# Changing a nanobody against flavodoxin

Target, bacterial flavodoxin: MKTLVAYFSATGTTKRIAEMVAKASKSELFEIKPETPYTPEDLNWQDDKSRSSVEMKDQPDFRPPMAETTPDISEYDRIYVGFPIWWYKAPTIVNTFFEGAEWKGKQVALFATSGSSGIDDAWESLKASAPGAVLVAAKRFSSTAFQDEVDTWVKTM

Starting nanobody, numbered sequentially along the chain: QVQLQESGGGLVQAGGSLRLSCAASGSISSTYPMGWYRQAPGKEREFVAAILSPSYTHYADSVKGRFTISRDNAKNTVYLQMNSLKPEDTAVYYCAVINPIDPENNYWGQGTQVTVSS

This is the structural model for those sequences.
Amino acid sequence: MKTLVAYFSATGTTKRIAEMVAKASKSELFEIKPETPYTPEDLNWQDDKSRSSVEMKDQPDFRPPMAETTPDISEYDRIYVGFPIWWYKAPTIVNTFFEGAEWKGKQVALFATSGSSGIDDAWESLKASAPGAVLVAAKRFSSTAFQDEVDTWVKTM
Amino acid sequence: QVQLQESGGGLVQAGGSLRLSCAASGSISSTYPMGWYRQAPGKEREFVAAILSPSYTHYADSVKGRFTISRDNAKNTVYLQMNSLKPEDTAVYYCAVINPIDPENNYWGQGTQVTVSS
């Protein structure tokens, strides 16, 4: 089985967990990079006009452009996709990532960084962007998760 | 600073209803996401419901169809209408101002006890 870990990380927390998943699954890594990086002002949830607020509340169908397009996934059997939970969903750049590839028959395993909730609704916000993908797992990790917890999760697959 | 004061908790029989209130004071905006969490003894605090905008609410699966979150912006107050209560709903209920991109960093109230007897 050949596997890929793709992740979006605004503040570095998801990147750390994605590196652990890649180590546990012996996967290559791909960073879902926005063409324009998010600034602290863009992440200011208290400002209704901040970029993240507008993207998640007002324009859920907008697809933020990626700096590098989704790689060819034809060689991979399973793709691990990681992101922070934003507004109880996946950030819409993750939809951009999914829409850049063909997912028929591909296994998808989601992991999210959140202290409380949101992974269940994340797939609902993503699945139309990945027609034919098969969700095989979804896991929420605390920002302080250890490699052992990640190893245990990867082994269940 | 934001201060949150919950009220409306109490003892209720299974199948009954309660309405929780959360009055917010201080520097608060009607656009800040707010919600409810609960914590039973010996368990981690868990999400119950959020109101992220007037048209965007979110509920834990365990309470969907039974609980309704609402907001009165004129009073800076968020409500949780809890219907068809079960003993499993017994917990301390906490109001929160929710950080919607990092919910580990919410602002919390002091909590109100809800006890559902069988």

Every structure and binding effect here is computed, not measured.

## Round 1

Q: Does Ile98Phe leave the binder's predicted binding better or worse than the starting baseline?

A: Far worse. Ile98, in the binder's CDR3 loop, only grazes target Trp45 and Tyr88. With phenylalanine there is no reliable model of the complex, perhaps because the rigid ring is hard to accommodate.

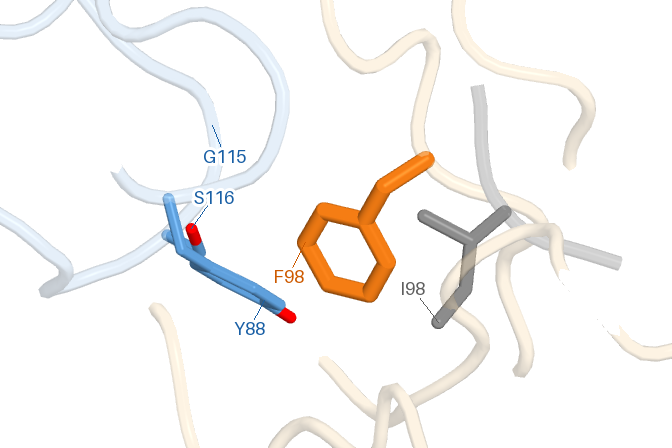
Ile98Phe beside target Tyr88, Gly115 and Ser116, with the old side chain gray, the new one orange and target residues blue. Here and below, any dashes link polar atoms that lie close in one sampled model; a bond that most other predictions lack is treated as absent in the text.

## Round 2

Q: Is it true that Asn99Ile would leave binding unaffected?

A: No, predicted binding drops sharply. Either CDR3 side chain rests against target Trp45. Elsewhere, binder Pro103 gains contact with target Ser114, but binder Tyr56 loses its hydrogen bond to the target's Trp87 backbone and binder Glu104 leaves target Gly115, suggesting a wider shift in fit.

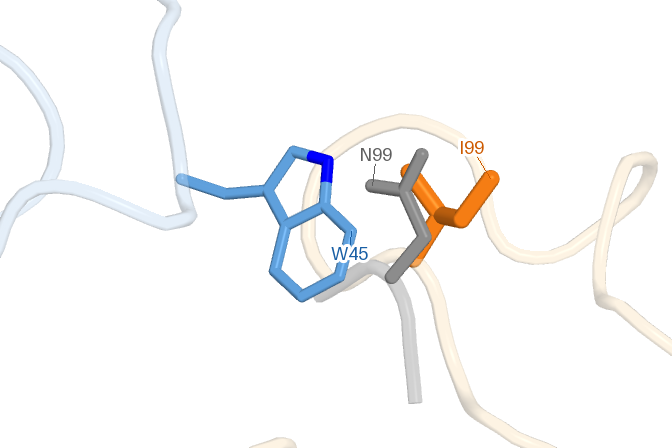
Asn99Ile beside target Trp45.

## Round 3

Q: Does Ile101Val make this a better binder?

A: No, it is predicted to be a much worse one. Ile101 in CDR3 nestles against target Leu43 and Trp86, and the valine variant cannot be placed with confidence. Valine is one carbon smaller and may fall short of this hydrophobic patch.

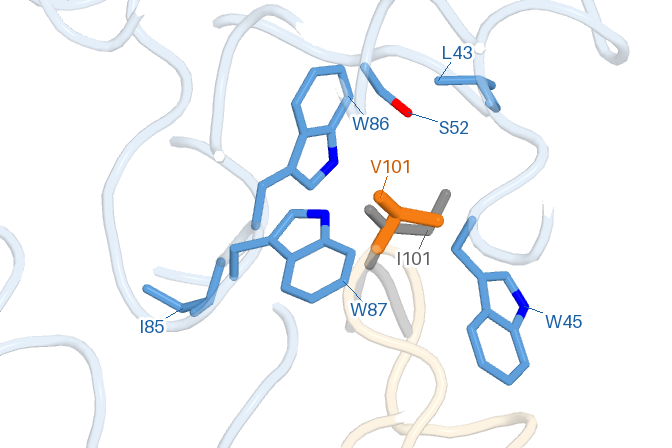
Ile101Val among target Leu43, Trp45, Ile85, Trp86 and Trp87.

## Round 4

Q: Is the Pro100Ala variant expected to bind less well than the baseline?

A: Yes, far less well. Pro100 in CDR3 lies against target Trp45 and Trp87, and its backbone hydrogen-bonds to that of Trp87. Alanine yields no dependable binding arrangement, possibly because it offers less surface and loosens the loop.

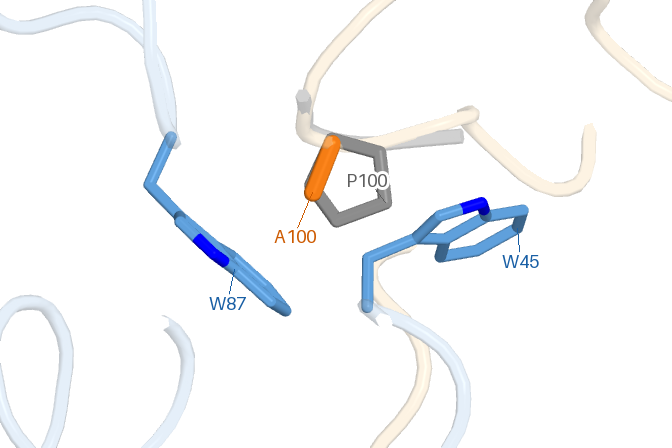
Pro100Ala with target Trp45 and Trp87.

## Round 5

Q: Could you help me check whether the Pro100Ile version is a better binder than the baseline?

A: It is predicted to be a far poorer one. Isoleucine offers ample hydrophobic surface for target Trp45 and Trp87, yet the binder's placement becomes uncertain. Hydrophobicity alone apparently cannot replace proline's fit.

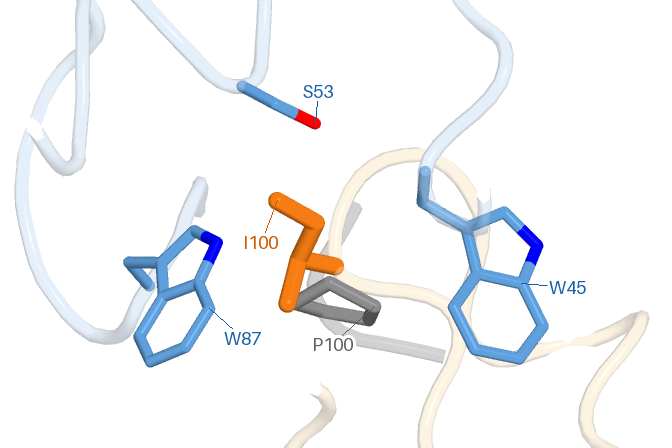
Pro100Ile with target Trp45, Ser53 and Trp87.

## Round 6

Q: Would Thr31Asn be a gain or a loss for binding?

A: A large predicted loss. Thr31 in CDR1 both touches and hydrogen-bonds to target Asp48. Asparagine can also donate hydrogen bonds, but no convincing complex emerges, so its different shape and reach may suit the site poorly.

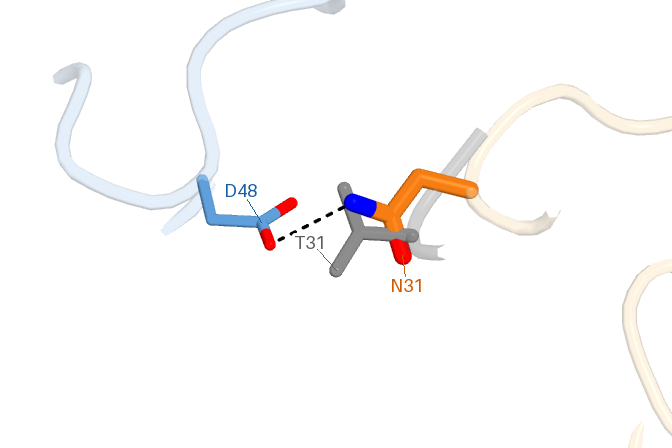
Thr31Asn beside target Asp48.

## Round 7

Q: Do Thr31Lys, Leu52Ala, Ser53Asn and Asn105Lys together leave binding better or worse than the baseline?

A: Worse, by prediction. Binder Lys31 loses threonine's hold on target Asp48, despite its complementary charge. In CDR2, Leu52 lies against target Trp87 and Tyr88, whereas Ala52 only brushes Trp87. Binder positions 53 and 105 make no lasting contact before or after. A salt bridge appears between binder Glu44 and target Arg140, and no single change can be blamed for the net loss.

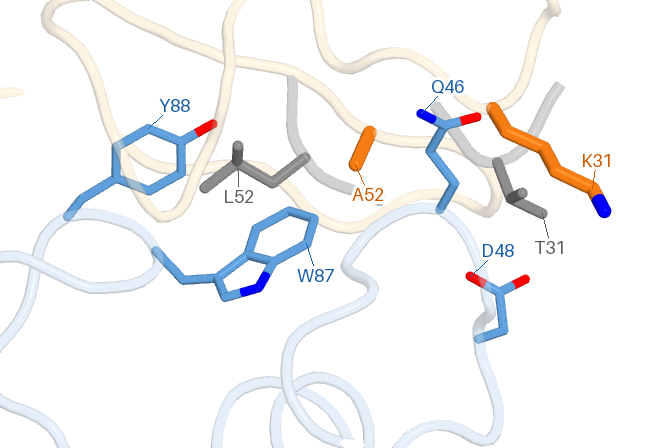
Thr31Lys and Leu52Ala with target Gln46, Asp48, Trp87 and Tyr88.

## Round 8

Q: Is it true that Tyr56Phe would leave binding unaffected?

A: No, predicted binding rises, and this becomes the baseline. Without its hydroxyl, the CDR2 residue gives up a hydrogen bond to the target's Trp87 backbone and contact with Lys89, settling against target Lys57 and Trp87 instead. Binder Glu44 also pairs with target Arg140, and binder Pro103 meets target Ser114. These gains may outweigh both the lost bond and binder Asp61 nearing the like-charged target Asp121.

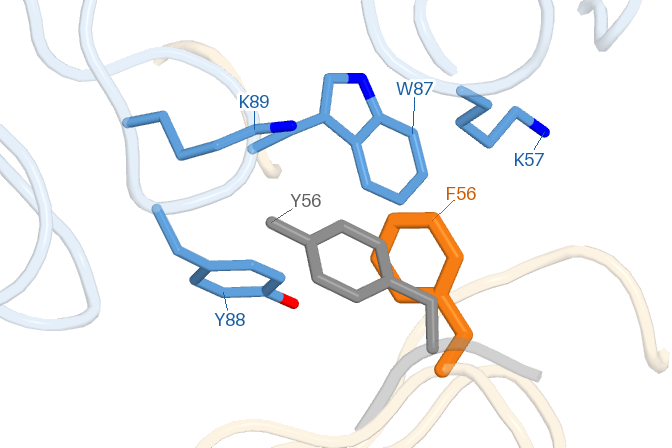
Tyr56Phe with target Lys57, Trp87, Tyr88 and Lys89.

## Round 9

Q: Does Pro100Val make the new baseline a better binder?

A: No, a much worse one in the prediction. Valine keeps proline's contacts with target Trp45 and Trp87, including the backbone hydrogen bond. The cost may lie elsewhere: although binder Asn99 gains a hydrogen bond to target Trp45, binder Phe56 leaves target Lys57 and Trp87, and the salt bridge to target Arg140 disappears.

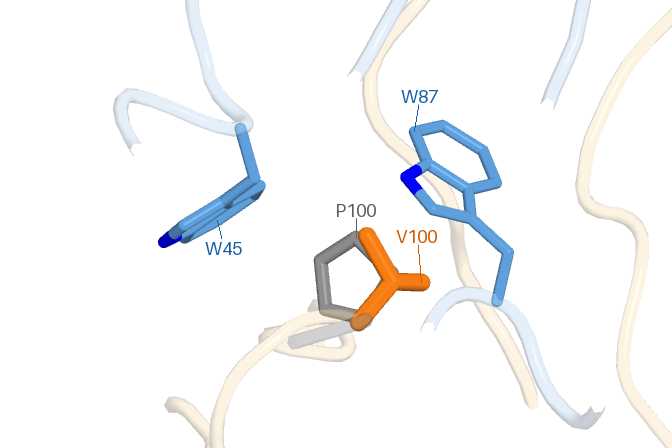
Pro100Val with target Trp45 and Trp87.

## Round 10

Q: Does the Ile98Asp variant bind less well than the baseline?

A: No, it is predicted to bind better, and Asp98 joins Phe56 in the baseline. Where isoleucine hardly reaches target Tyr88, aspartate sits against it and forms a hydrogen bond, plausibly giving the tyrosine hydroxyl a polar partner. Binder Pro33 also gains contact with that tyrosine, though binder Ile101 loses target Leu43.

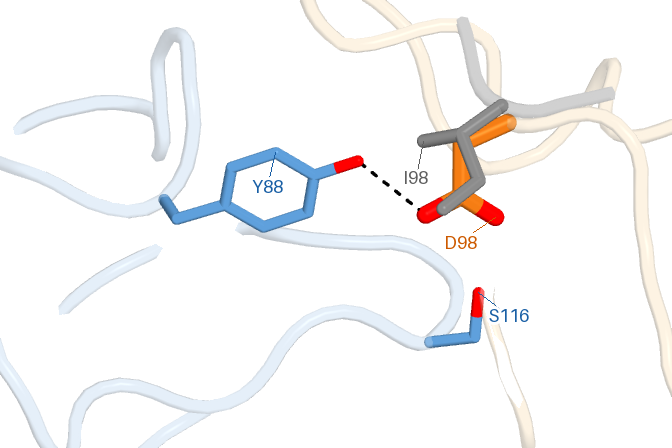
Ile98Asp beside target Tyr88 and Ser116.

## Round 11

Q: I would be grateful for a check: is the Pro100Leu version a better binder than the baseline?

A: No, it is modelled as a poorer one. Leucine preserves proline's contacts and also reaches target Tyr88. However, binder Thr31, Pro33 and Phe47 lose contact with target Asp48, Trp87 and Ser117, respectively. The larger side chain may nudge the rest of the interface out of place.

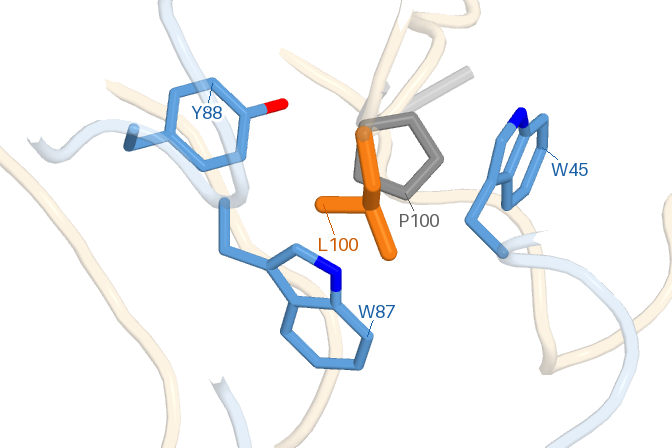
Pro100Leu with target Trp45, Trp87 and Tyr88.

## Round 12

Q: Would Thr31Asp, Leu52Ala, Ser53Asn and Asp98Glu together be a gain or a loss?

A: A large loss in predicted binding. Binder Glu98 keeps the hydrogen bond to target Tyr88, Ala52 touches target Trp87, and Asn53 only skims the surface. Binder Asp31 loses threonine's contact with target Asp48, possibly through charge repulsion, but the effects of these changes cannot be separated.

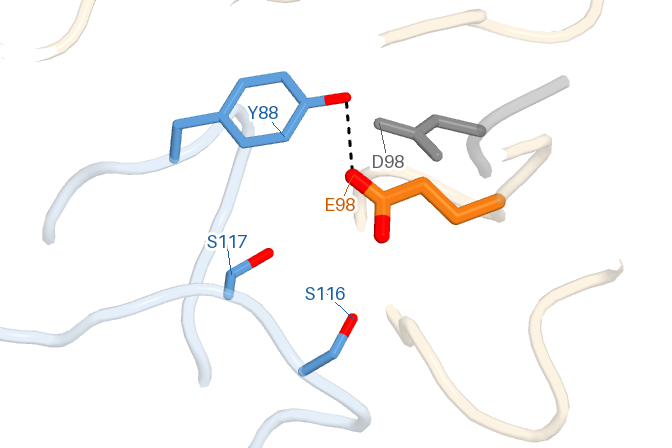
Asp98Glu beside target Tyr88, Ser116 and Ser117.

## Round 13

Q: Do Leu52Val, Thr57Ile, His58Ile and Pro100Val together leave binding better or worse than the baseline?

A: Better, by prediction, and all four carry forward. In CDR2, Val52 rests on target Trp87, which leucine only grazes in the baseline, while position 57 still makes no steady contact. Binder Ile58 keeps histidine's contact with target Tyr88 but gives up target Lys89 and the hydrogen bond to Asp121. Binder Val100 retains proline's contacts and adds target Tyr88, and binder Ile101 regains target Leu43.

Since Pro100Val alone fares badly in round 9, its effect seems to depend on its surroundings, which now include Asp98 and a reshaped CDR2. No one change can take the credit.

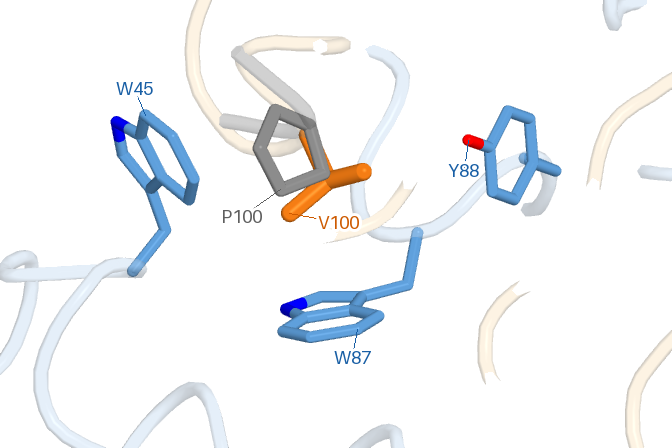
Pro100Val with target Trp45, Trp87 and Tyr88.

## Round 14

Q: Is it true that Pro33Trp would leave binding unaffected?

A: No, computed binding falls steeply. Pro33 in CDR1 fits against target Trp45, Trp87 and Tyr88. Tryptophan leaves no trustworthy model of the complex, and is probably too bulky for this aromatic cluster.

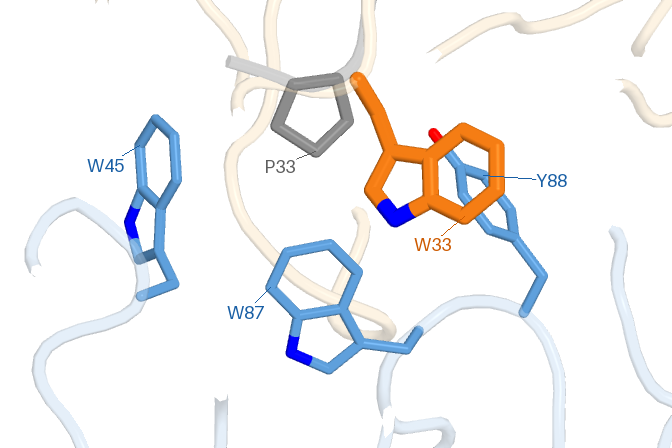
Pro33Trp overlaid on the baseline's pose, with target Trp45, Trp87 and Tyr88.

## Round 15

Q: Does Pro33Met make this a better binder?

A: No, it is expected to be much worse. Methionine is slimmer and more flexible than tryptophan, yet the binder again finds no well-defined position. The target's aromatic cluster may need proline's compact shape, or the loop geometry it imposes.

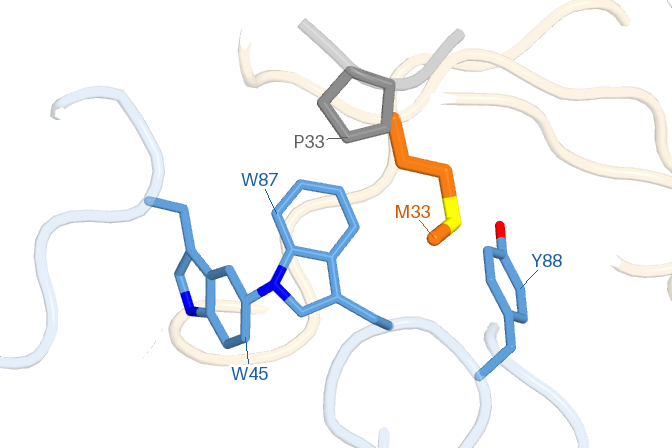
Pro33Met with target Trp45, Trp87 and Tyr88.

## Round 16

Q: Does the variant with Pro33Ile, Val52Tyr, Asp98Phe and Tyr107Ile bind less well than the baseline?

A: Yes, far less well in the prediction. It replaces binder Pro33 and Val52, both against target Trp87, and removes the group that hydrogen-bonds to target Tyr88. Tyr107 in CDR3 only brushes target Trp45 and Gln46 beforehand. The new complex is too uncertain to read contacts from, and the cause cannot be isolated.

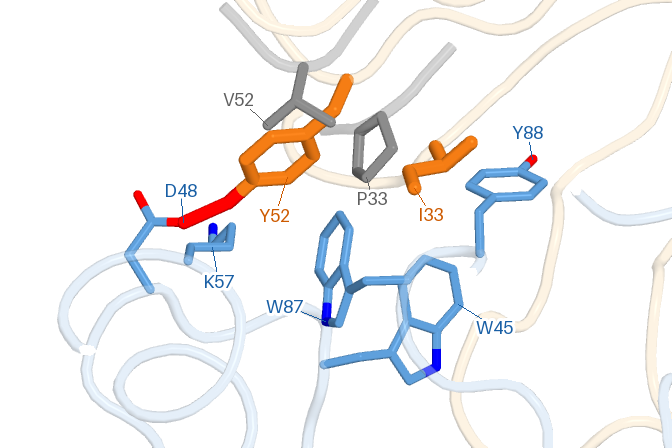
Pro33Ile and Val52Tyr with target Trp45, Asp48, Lys57, Trp87 and Tyr88.

## Round 17

Q: Could you check for me whether the Asn99Tyr version is a better binder than the baseline?

A: It is predicted to be far poorer. In this baseline, binder Asn99 both touches and hydrogen-bonds to target Trp45. Tyrosine keeps only the packing, and binder Thr31 loses its hold on target Asp48. Together with Asn99Ile, this suggests that a small polar side chain suits the position.

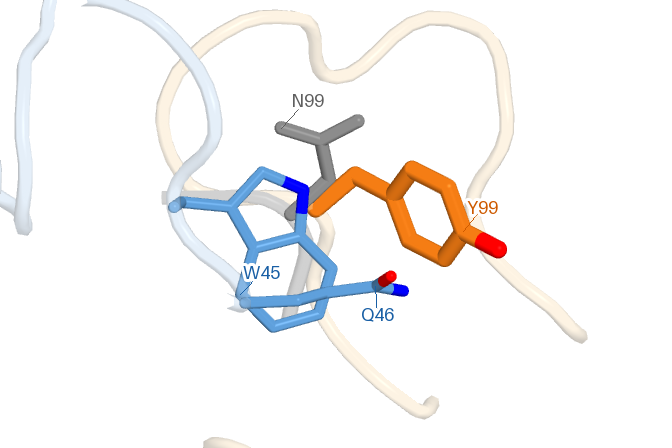
Asn99Tyr beside target Trp45 and Gln46.

## Round 18

Q: Would Asp98Leu be a gain or a loss for binding?

A: A large predicted loss. Leucine resembles aspartate in shape but cannot make its hydrogen bond to target Tyr88, which it scarcely touches. Binder Pro33 also loses that tyrosine, and binder Thr31 loses target Asp48. Polarity appears to matter here.

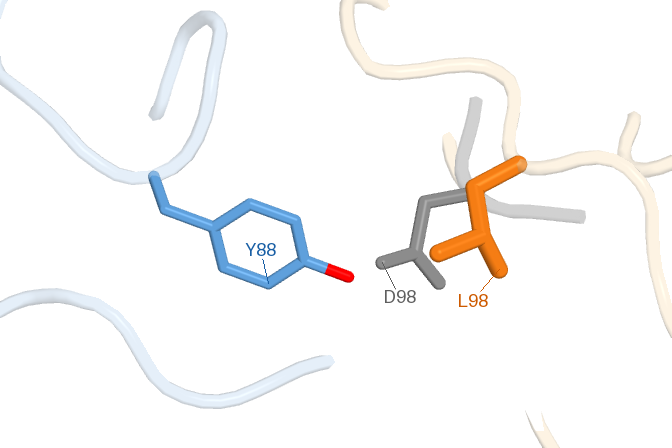
Asp98Leu beside target Tyr88.

## What this target wants from a binder

The best design comes from round 13 and is predicted to bind far better than the start, with a confidently modelled interface. It carries Leu52Val, Tyr56Phe, Thr57Ile, His58Ile, Ile98Asp and Pro100Val.

Final sequence: QVQLQESGGGLVQAGGSLRLSCAASGSISSTYPMGWYRQAPGKEREFVAAIVSPSFIIYADSVKGRFTISRDNAKNTVYLQMNSLKPEDTAVYYCAVDNVIDPENNYWGQGTQVTVSS

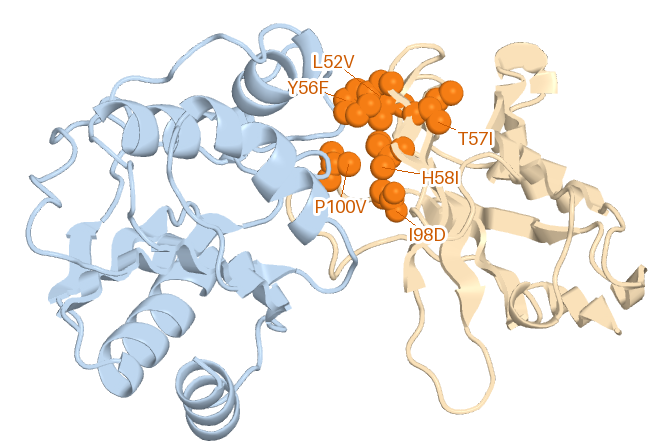
The whole final complex, with the target pale blue, the binder pale orange and side chains that differ from the start as orange spheres.

The predictions favor a close fit around target Trp45, Trp87 and Tyr88. On the binder, that means proline at 33 and proline or, in the final design's setting, valine at 100, with its backbone hydrogen-bonded to target Trp87. In CDR2 they favor phenylalanine over tyrosine at 56, while Val52 and Ile58 are supported only as part of a group. Binder Ile101 covers the patch formed by target Leu43 and Trp86.

Short polar side chains are favored at three binder positions: Thr31 for target Asp48, Asp98 for target Tyr88 and Asn99 for target Trp45. The predictions argue against larger residues at 33, hydrophobic or aromatic ones at 98 and 99, shortening Ile101, replacing Thr31, and changing Pro100 on its own.